The surface that the binder covered on the copper chaperone PCu(A)C from Sphingomonadales was made of strands bearing methionines, histidines and aromatic side chains, bordered by loops rich in proline and glycine. The binder was a 73-residue miniprotein.

Target sequence: MLKKMRKSHSRQAMLGFLAVLAACDTSPRVEAEDAVITLPALAGRPGAAYFRLETNQAGDRLLRVETDAAGRAELHETMTAGGMAGMAPLASAPFDTDGTLAFTPGGRHAMLFDMKPGFAAGSKAKMTFTFEKAPPLTIVADVRGPGQGSADHQGH

Starting binder sequence: MRRRRFLPPQVKIYRDEERGEVVVEFSVILIDETDEGVKLLEKRLTLRYPEMPSEDTIEQITRYLMYELSQEN

The two are predicted to dock like this:
């Protein structure tokens, strides 16, 4: 009896069923995984952020990364061609055609400048990602410490 | 046209047995090609650790040295 009252009309039941299927999430959305902030390996120098993003939105791109652990972030890419390495700033980073975007050691990274005190290894920090199409995503990233060393000499 | 490229970064790791330390020597070379010729710019850094640093640490330092060189005119 209660089941029949939830079914108003055969047309509306069919449209309701289709509306339930059409209510499958089609809004632009990004998910993040493996988000890490690495503290500076040298005191007073930049840290780094690494992460993997997945989108349901074709043709989207990452525009900016921000964190409460740093004053600013810059996106950069390292590449190798013809036995030579390159490093270039990225104004944006497009998702691959499979909807993925990876910032991993040896590739793309976010350099974190003006690291703020109070973020020790093992702590958490917020990261906010701004996209061209999807709404901003804010997540919690793990803060990890690098190895430490004392400088002997820095050449020109 | 200006073109800037890095030689593969060089990282030399060895033990200093007198001090009981691991020594990591970084060398990053930027080839800077301009209309006026070719320049080589180098950044060196030597660090000492009580034990072998992680690969992530070495990569972060290498990237930072590349970044510093890329900011020189």
């Amino acid at each position: 009896m209660l089941k029949k009252m939830r079914k108003s009309h055969s047309r509306q039941a069919m449209l309701g069923f289709l509306a339930v299927l059409a209510a499958c999430d089609t809004s632009p959305r990004v998910e993040a995984e493996d988000a890490v902030i690495t503290l500076p390996a040298l005191a007073g120098r930049p840290g780094a952020a690494y992460f993997r993003l997945e989108t349901n939105q074709a043709g989207d791109r990452l525009l900016r990364v921000e964190t409460d652990a740093a004053g600013r972030a810059e996106l950069h890419e390292t590449m190798t061609a013809g036995g030579m390495a390159g490093m270039a700033p990225l104004a944006s980073a497009p998702f691959d055609t499979d909807g993925t975007l990876a910032f991993t050691p040896g590739g793309r990274h976010a350099m974190l400048f003006d690291m703020k005190p109070g973020f020790a290894a093992g702590s958490k920090a917020k990261m906010t990602f701004t996209f061209e199409k999807a709404p901003p995503l804010t997540i919690v990233a793990d803060v990890r410490g690098p190895g430490q060393g004392s400088a002997d000499h820095q050449g020109h | 046209m200006r073109r800037r490229r890095f030689l593969p970064p060089q990282v030399k790791i060895y033990r200093d047995e007198e001090r009981g330390e691991v020594v990591v020597e970084f060398s990053v070379i930027l080839i800077d090609e301009t209309d006026e010729g070719v320049k080589l710019l180098e950044k060196r850094l030597t660090l000492r650790y009580p034990e072998m640093p992680s690969e992530d640490t070495i990569e972060q330092i290498t990237r930072y040295l590349m970044y510093e060189l890329s900011q020189e005119n």

At the start, the binder's helix lay across the target's loop from Leu39 to Pro46 and the neighbouring strands. Its first strand and the following loop met the target around Met84, while its fourth strand ran beside the target's C-terminal tail. Every structure and every effect on binding described here came from computation, not from experiment.

## Mutant 1: positions 45, 56 and 68

Changing leucine 45 to phenylalanine, aspartate 56 to leucine and glutamate 68 to arginine sent computed binding far below that of the starting design. The binder could no longer be placed reliably. Leu45 and Asp56 had only grazed the target's Leu42 and Pro105, whereas Glu68 had formed a salt bridge with its Arg45. Charge repulsion was a plausible cause, though it was not tested separately.

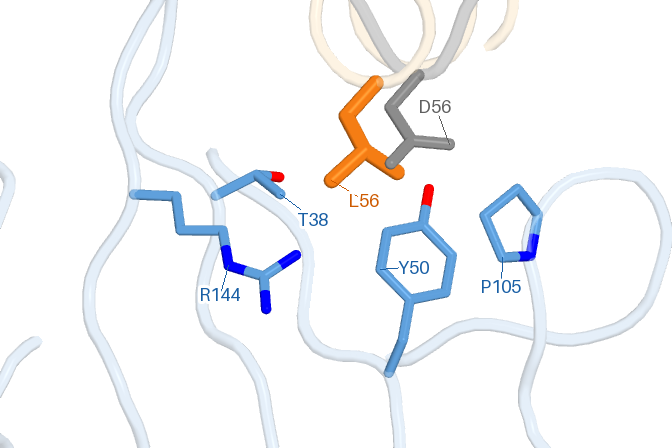
Aspartate 56 to leucine, with the old side chain in gray, the new one in orange, and target residues Thr38, Tyr50, Pro105 and Arg144 in blue. Each close-up shows one of several predicted models, with close polar atoms joined by dashes; the text goes by what most predictions agree on, which may be fewer bonds.

## Mutant 2: positions 43, 60 and 67

The combination of lysine 43 to asparagine, glutamine 60 to tyrosine and tyrosine 67 to tryptophan ranked far lower and gave no trustworthy complex. Lys43 had lacked a steady partner, but Gln60 had hydrogen-bonded to the target backbone at Leu39 and Ala41, and Tyr67 had rested against the target's His76, Met111 and Phe113. Larger side chains may have fitted poorly at either site.

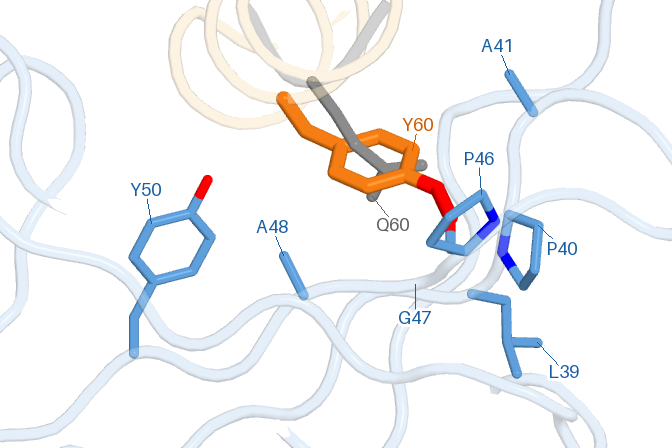
Glutamine 60 to tyrosine, with target residues including Leu39, Pro40, Ala41 and Tyr50.

## Mutant 3: position 48

Arginine 48 to threonine was predicted to be neutral, and the starting design stayed in place. A salt bridge to the target's Asp152 and a backbone hydrogen bond to its Ser150 disappeared, while binder Tyr67 gained contact with target Met87. These links to the tail appeared dispensable.

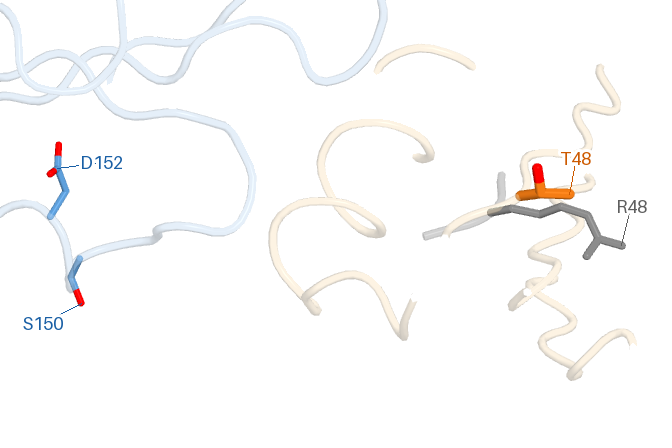
Arginine 48 to threonine, with target Ser150 and Asp152.

## Mutant 4: positions 8, 48 and 59

With proline 8 to leucine, arginine 48 to threonine and glutamate 59 to arginine, predicted affinity increased. Where proline had touched only the target's Gly83, leucine also reached Thr80 and Met84. Position 59 stayed against target Pro105, and position 48 again let go of the tail. Since the threonine had been neutral alone, the gain probably came from one or both of the other edits. All three were carried forward in the best design so far.

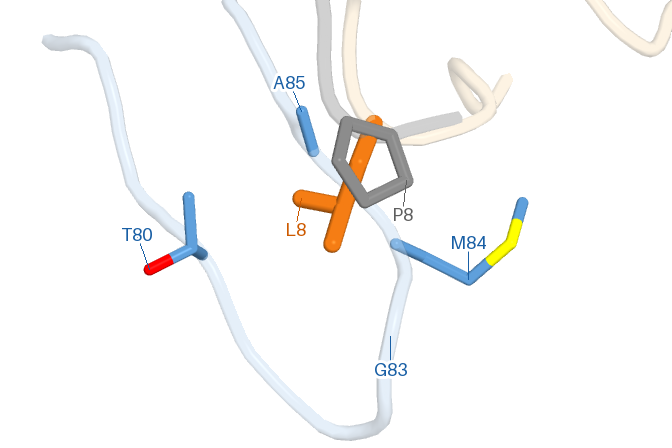
Proline 8 to leucine, with target Thr80, Gly83, Met84 and Ala85.

## Mutant 5: position 54

Serine 54 to alanine left computed binding about level with the best design so far and was not kept. Both side chains lay against the target's Gly147, suggesting that the hydroxyl in this binder loop contributed little.

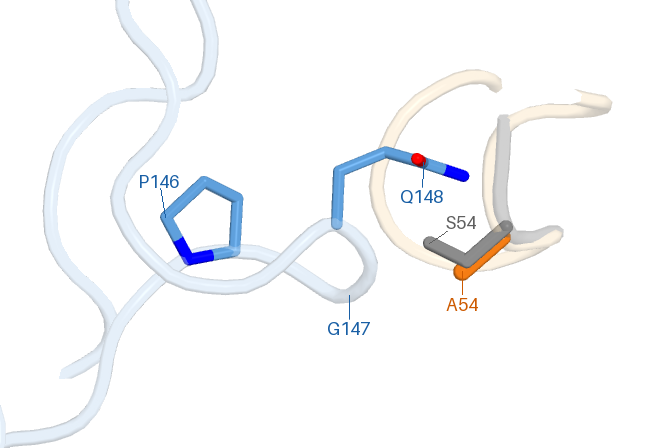
Serine 54 to alanine, with target Pro146, Gly147 and Gln148.

## Mutant 6: positions 47, 59 and 63

Leucine 47 to tyrosine, arginine 59 to tyrosine and arginine 63 to histidine together ranked about the same and were not retained. Tyr47 added contacts with the target's Ser150 and Ala151, and Tyr59 with its Gly106. His63 touched target Thr78, Gly106 and His109 but lacked arginine's hydrogen bonds to Tyr50 and His109. The salt bridge from binder Glu68 was also lost, so gains and losses may have cancelled.

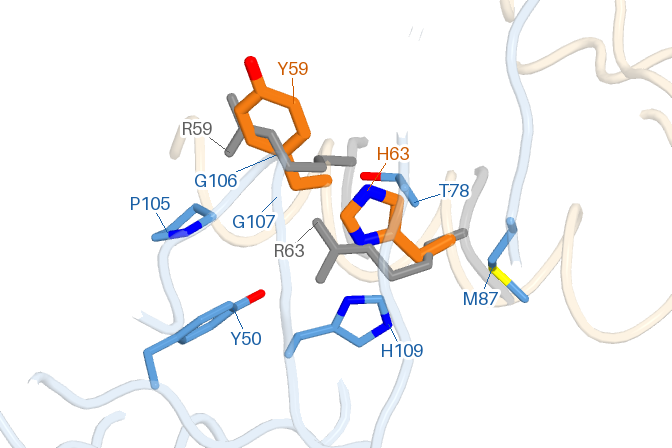
Arginine 63 to histidine and arginine 59 to tyrosine, with target residues including Tyr50, Thr78, Pro105, Gly106 and His109.

## Mutant 7: positions 5, 47 and 61

After arginine 5 to valine, leucine 47 to lysine and isoleucine 61 to glutamate, computed binding went down. The binder settled differently, and none of the new residues held a steady contact. Arg5 had leaned on the target's Met84, Leu47 on its Leu42, and Ile61 on its Ala41 and Leu42. Charges probably suited that nonpolar loop patch poorly, although no single edit could be blamed.

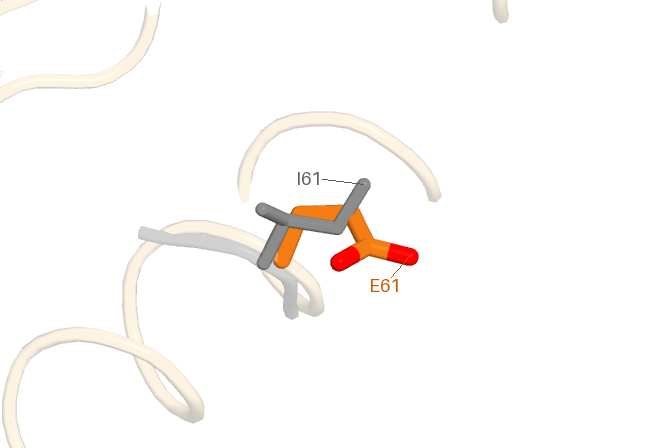
Isoleucine 61 to glutamate, with the old binder laid onto the new pose and no target residue near enough to draw.

## Mutant 8: position 66

Methionine 66 to lysine was predicted to be strongly deleterious. The methionine had nestled against the target's Met87, and with lysine the binder's placement became uncertain. The two side chains are similar in length, so the likely problem was a charge at a hydrophobic contact.

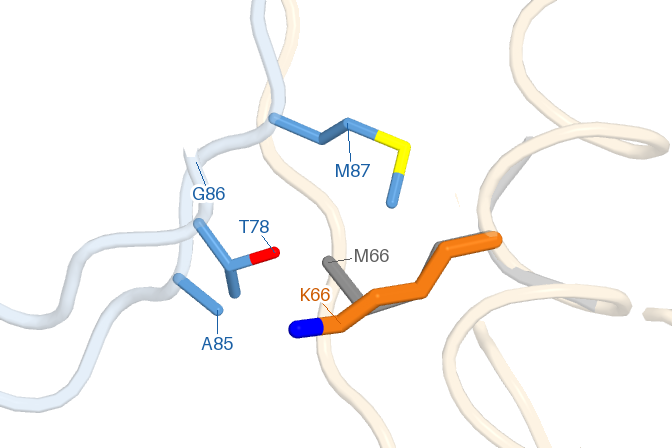
Methionine 66 to lysine, laid onto the earlier design's pose, with target Thr78, Ala85, Gly86 and Met87.

## Mutant 9: position 67

Tyrosine 67 to valine decreased predicted affinity. The ring had covered the target's His76, Met111 and Phe113, whereas valine found no lasting partner and the binder shifted. A short, branched side chain was presumably unable to span this patch.

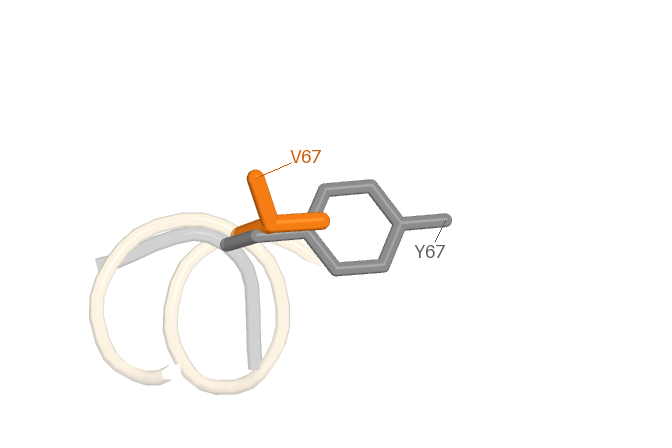
Tyrosine 67 to valine, with the old binder laid onto the new pose and no target residue near enough to draw.

## Mutant 10: position 8

Leucine 8 to lysine made little difference to computed binding, and leucine stayed. Packing against the target's Thr80, Gly83 and Met84 gave way to a backbone hydrogen bond with Gly83, and binder Tyr67 picked up target Met87. Leucine's nonpolar contacts thus seemed replaceable.

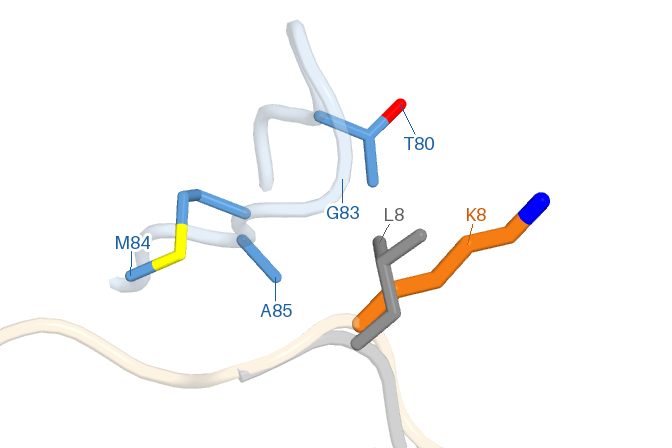
Leucine 8 to lysine, with target Thr80, Gly83, Met84 and Ala85.

## Mutant 11: position 45

Leucine 45 to arginine ranked far lower, with no dependable binding arrangement. Leucine had merely brushed the target's Leu42, too slight a contact to explain the loss. Repulsion from the target's Arg45 or disturbance of the binder's own fold remained possibilities.

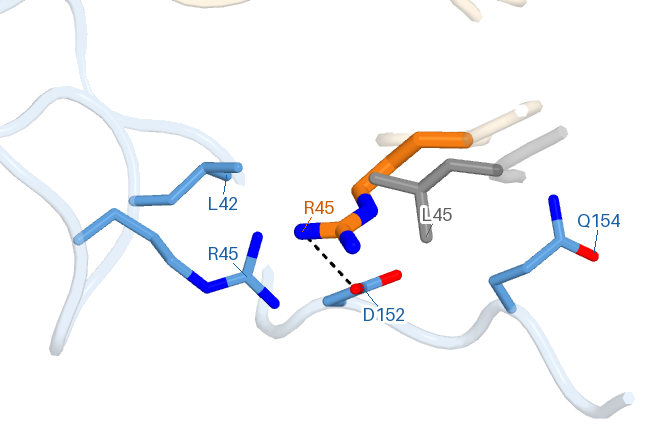
Leucine 45 to arginine, with target Leu42, Arg45, Asp152 and Gln154.

## Mutant 12: positions 6, 8 and 59

Combining phenylalanine 6 to arginine, leucine 8 to histidine and arginine 59 to lysine sharply decreased predicted affinity and left the complex poorly defined. Phe6 had lain against the target's Ala85 and shared a backbone hydrogen bond with it, while Leu8 and Arg59 had met the target around Met84 and Pro105. Because positions 8 and 59 had tolerated other residues, suspicion fell on position 6, without proof.

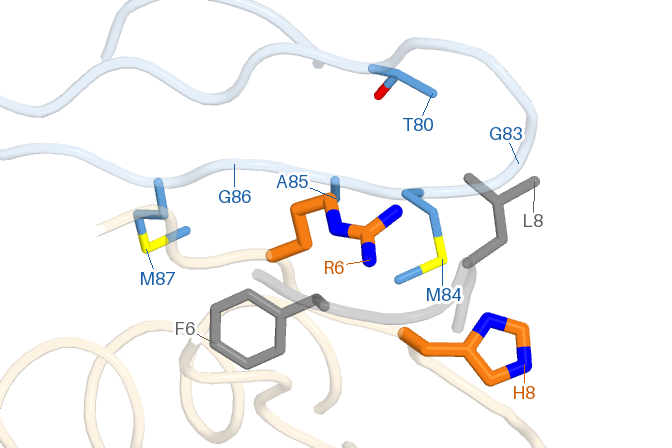
Leucine 8 to histidine and phenylalanine 6 to arginine, with target Thr80 and Gly83 through Met87.

## Mutant 13: position 60

Glutamine 60 to valine drove computed binding steeply down, and no convincing placement remained. Glutamine had fitted against the target's Pro40 and Ala41 while hydrogen-bonding to the backbone of Leu39 and Ala41. Its amide can both donate and accept hydrogen bonds, and valine's lack of that group and of its reach probably accounted for the loss.

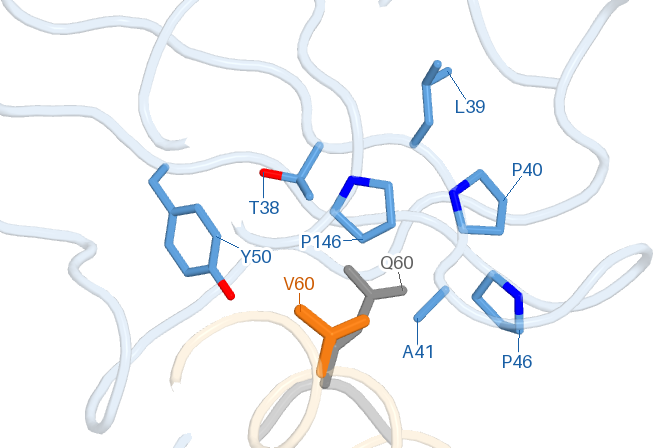
Glutamine 60 to valine, laid onto the earlier design's pose, with target residues including Thr38, Leu39, Pro40 and Ala41.

## Mutant 14: position 64

Tyrosine 64 to glutamate was predicted to be highly deleterious. Tyrosine had hydrogen-bonded to the target's Arg45 and lain along Arg45 and Pro46. Although glutamate might have paired with the arginine, no reliable complex emerged, perhaps because a carboxylate is costly to shield from water.

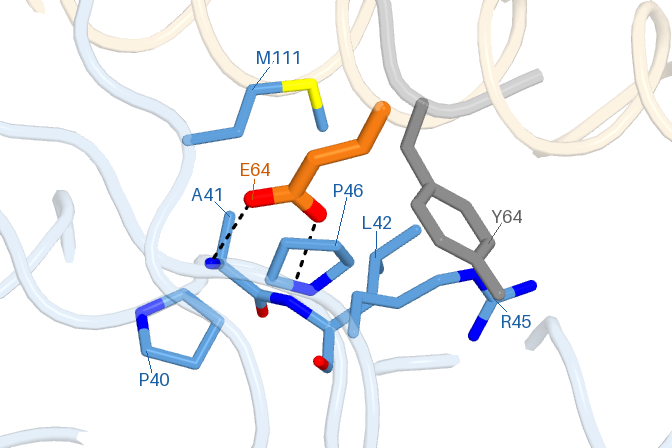
Tyrosine 64 to glutamate, with target residues including Leu42, Arg45, Pro46 and Met111.

## Mutant 15: position 64

Tyrosine 64 to valine was predicted to be beneficial and joined the best design so far. Valine kept contact with the target's Arg45 without a hydrogen bond. Taken with the glutamate result, this suggested that nonpolar character mattered more here than polar pairing. Elsewhere, binder Leu7 replaced Phe6 as the backbone partner of target Ala85, so the gain may not have been purely local.

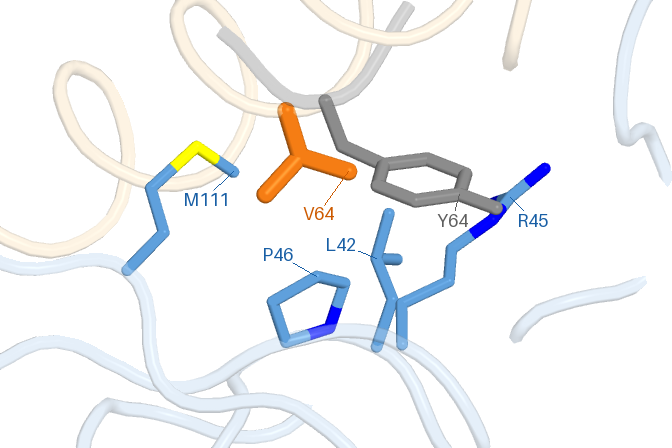
Tyrosine 64 to valine, with target Leu42, Arg45, Pro46 and Met111.

## Mutant 16: position 61

On changing isoleucine 61 to threonine, predicted affinity decreased greatly. Contact with the target's Ala41 and Leu42 vanished, and its Ala85 paired with binder Phe6 again. Threonine is branched like isoleucine but smaller and polar, which pointed to a need for hydrophobic bulk, consistent with mutant 7.

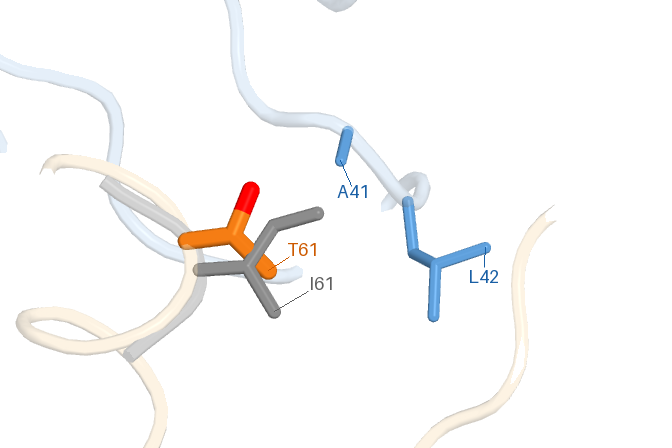
Isoleucine 61 to threonine, with target Ala41 and Leu42.

## Mutant 17: position 8

Leucine 8 to serine ranked about level and was not adopted. Leucine had by then touched only the target's Met84, whereas serine hydrogen-bonded to its Gly83 through both backbone and side chain. Target Ala85 also returned to binder Phe6. As with lysine, polar contacts apparently could stand in for packing.

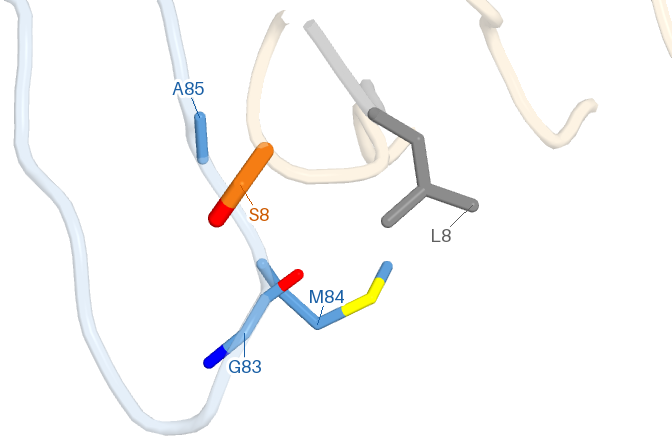
Leucine 8 to serine, with target Gly83, Met84 and Ala85.

## Mutant 18: positions 42, 47 and 60

With glutamate 42 to alanine, leucine 47 to tyrosine and glutamine 60 to isoleucine, computed binding went far down and the binder's position became doubtful. Glu42 had had no regular target partner, and tyrosine at 47, beside target Leu42, had been tolerated in mutant 6. Losing Gln60's hydrogen bonds to the target backbone was the likeliest cause, given mutant 13.

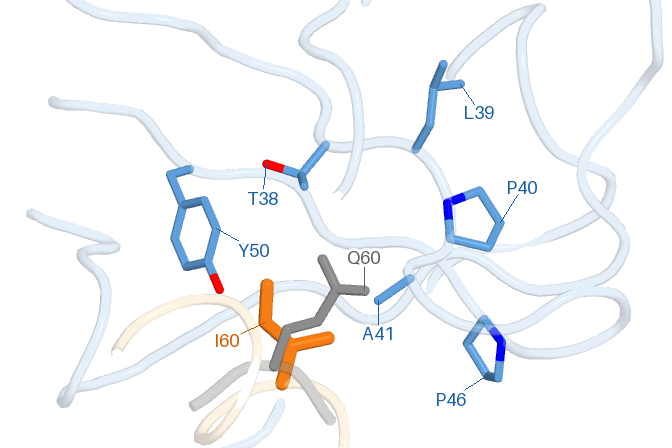
Glutamine 60 to isoleucine, with target residues including Thr38, Leu39, Pro40 and Ala41.

## Mutant 19: position 63

Arginine 63 to methionine ranked higher and was kept. Methionine gave up the hydrogen bond to the target's Tyr50 but preserved contact with its Met87 and His109. A flexible, uncharged chain may have filled this space without the cost of partly burying a charge. Meanwhile, binder Arg5 regained target Met84, and binder Phe6 resumed its pairing with target Ala85.

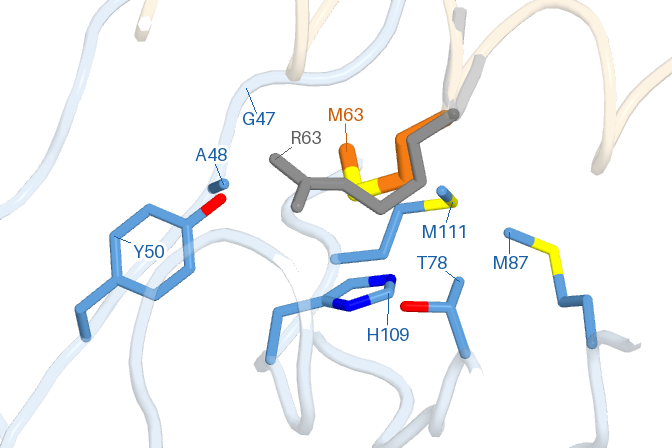
Arginine 63 to methionine, with target residues including Tyr50, Met87, His109 and Met111.

## The resulting interface

Mutant 19 was the best design overall and ranked far higher than the start, with a confidently predicted interface. It carried proline 8 to leucine, arginine 48 to threonine, glutamate 59 to arginine, arginine 63 to methionine and tyrosine 64 to valine.

Final binder sequence: MRRRRFLLPQVKIYRDEERGEVVVEFSVILIDETDEGVKLLEKRLTLTYPEMPSEDTIRQITMVLMYELSQEN

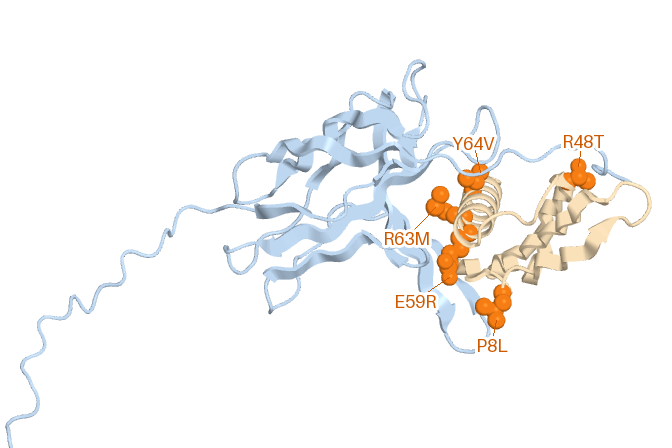
The whole final complex, with the target in pale blue, the binder in pale orange and side chains that differ from the start as orange spheres.

The predictions favored a largely nonpolar helix face around a polar anchor, Gln60, which in the final complex hydrogen-bonded to the target's Thr38 and to the backbone of its Leu39 and Ala41. Around that anchor they favored isoleucine at 61 against target Ala41 and Leu42, methionines at 63 and 66 against target Met87, a compact valine at 64 beside target Arg45 and Pro46, and tyrosine at 67 over target His76, Met111 and Phe113. Leucine at 45 was strongly preferred to arginine. The binder's Phe6 and Glu68 also looked worth keeping, though that evidence came only from combined edits.

Binder positions 8, 48, 54 and probably 59 allowed more freedom, and the salt bridge to the target's tail was expendable. What the predictions disfavored was replacing the amide at 60, shrinking the ring at 67 to valine, making 61 polar, or introducing charge at 45, 64 or 66, even where an opposite charge lay nearby on the target.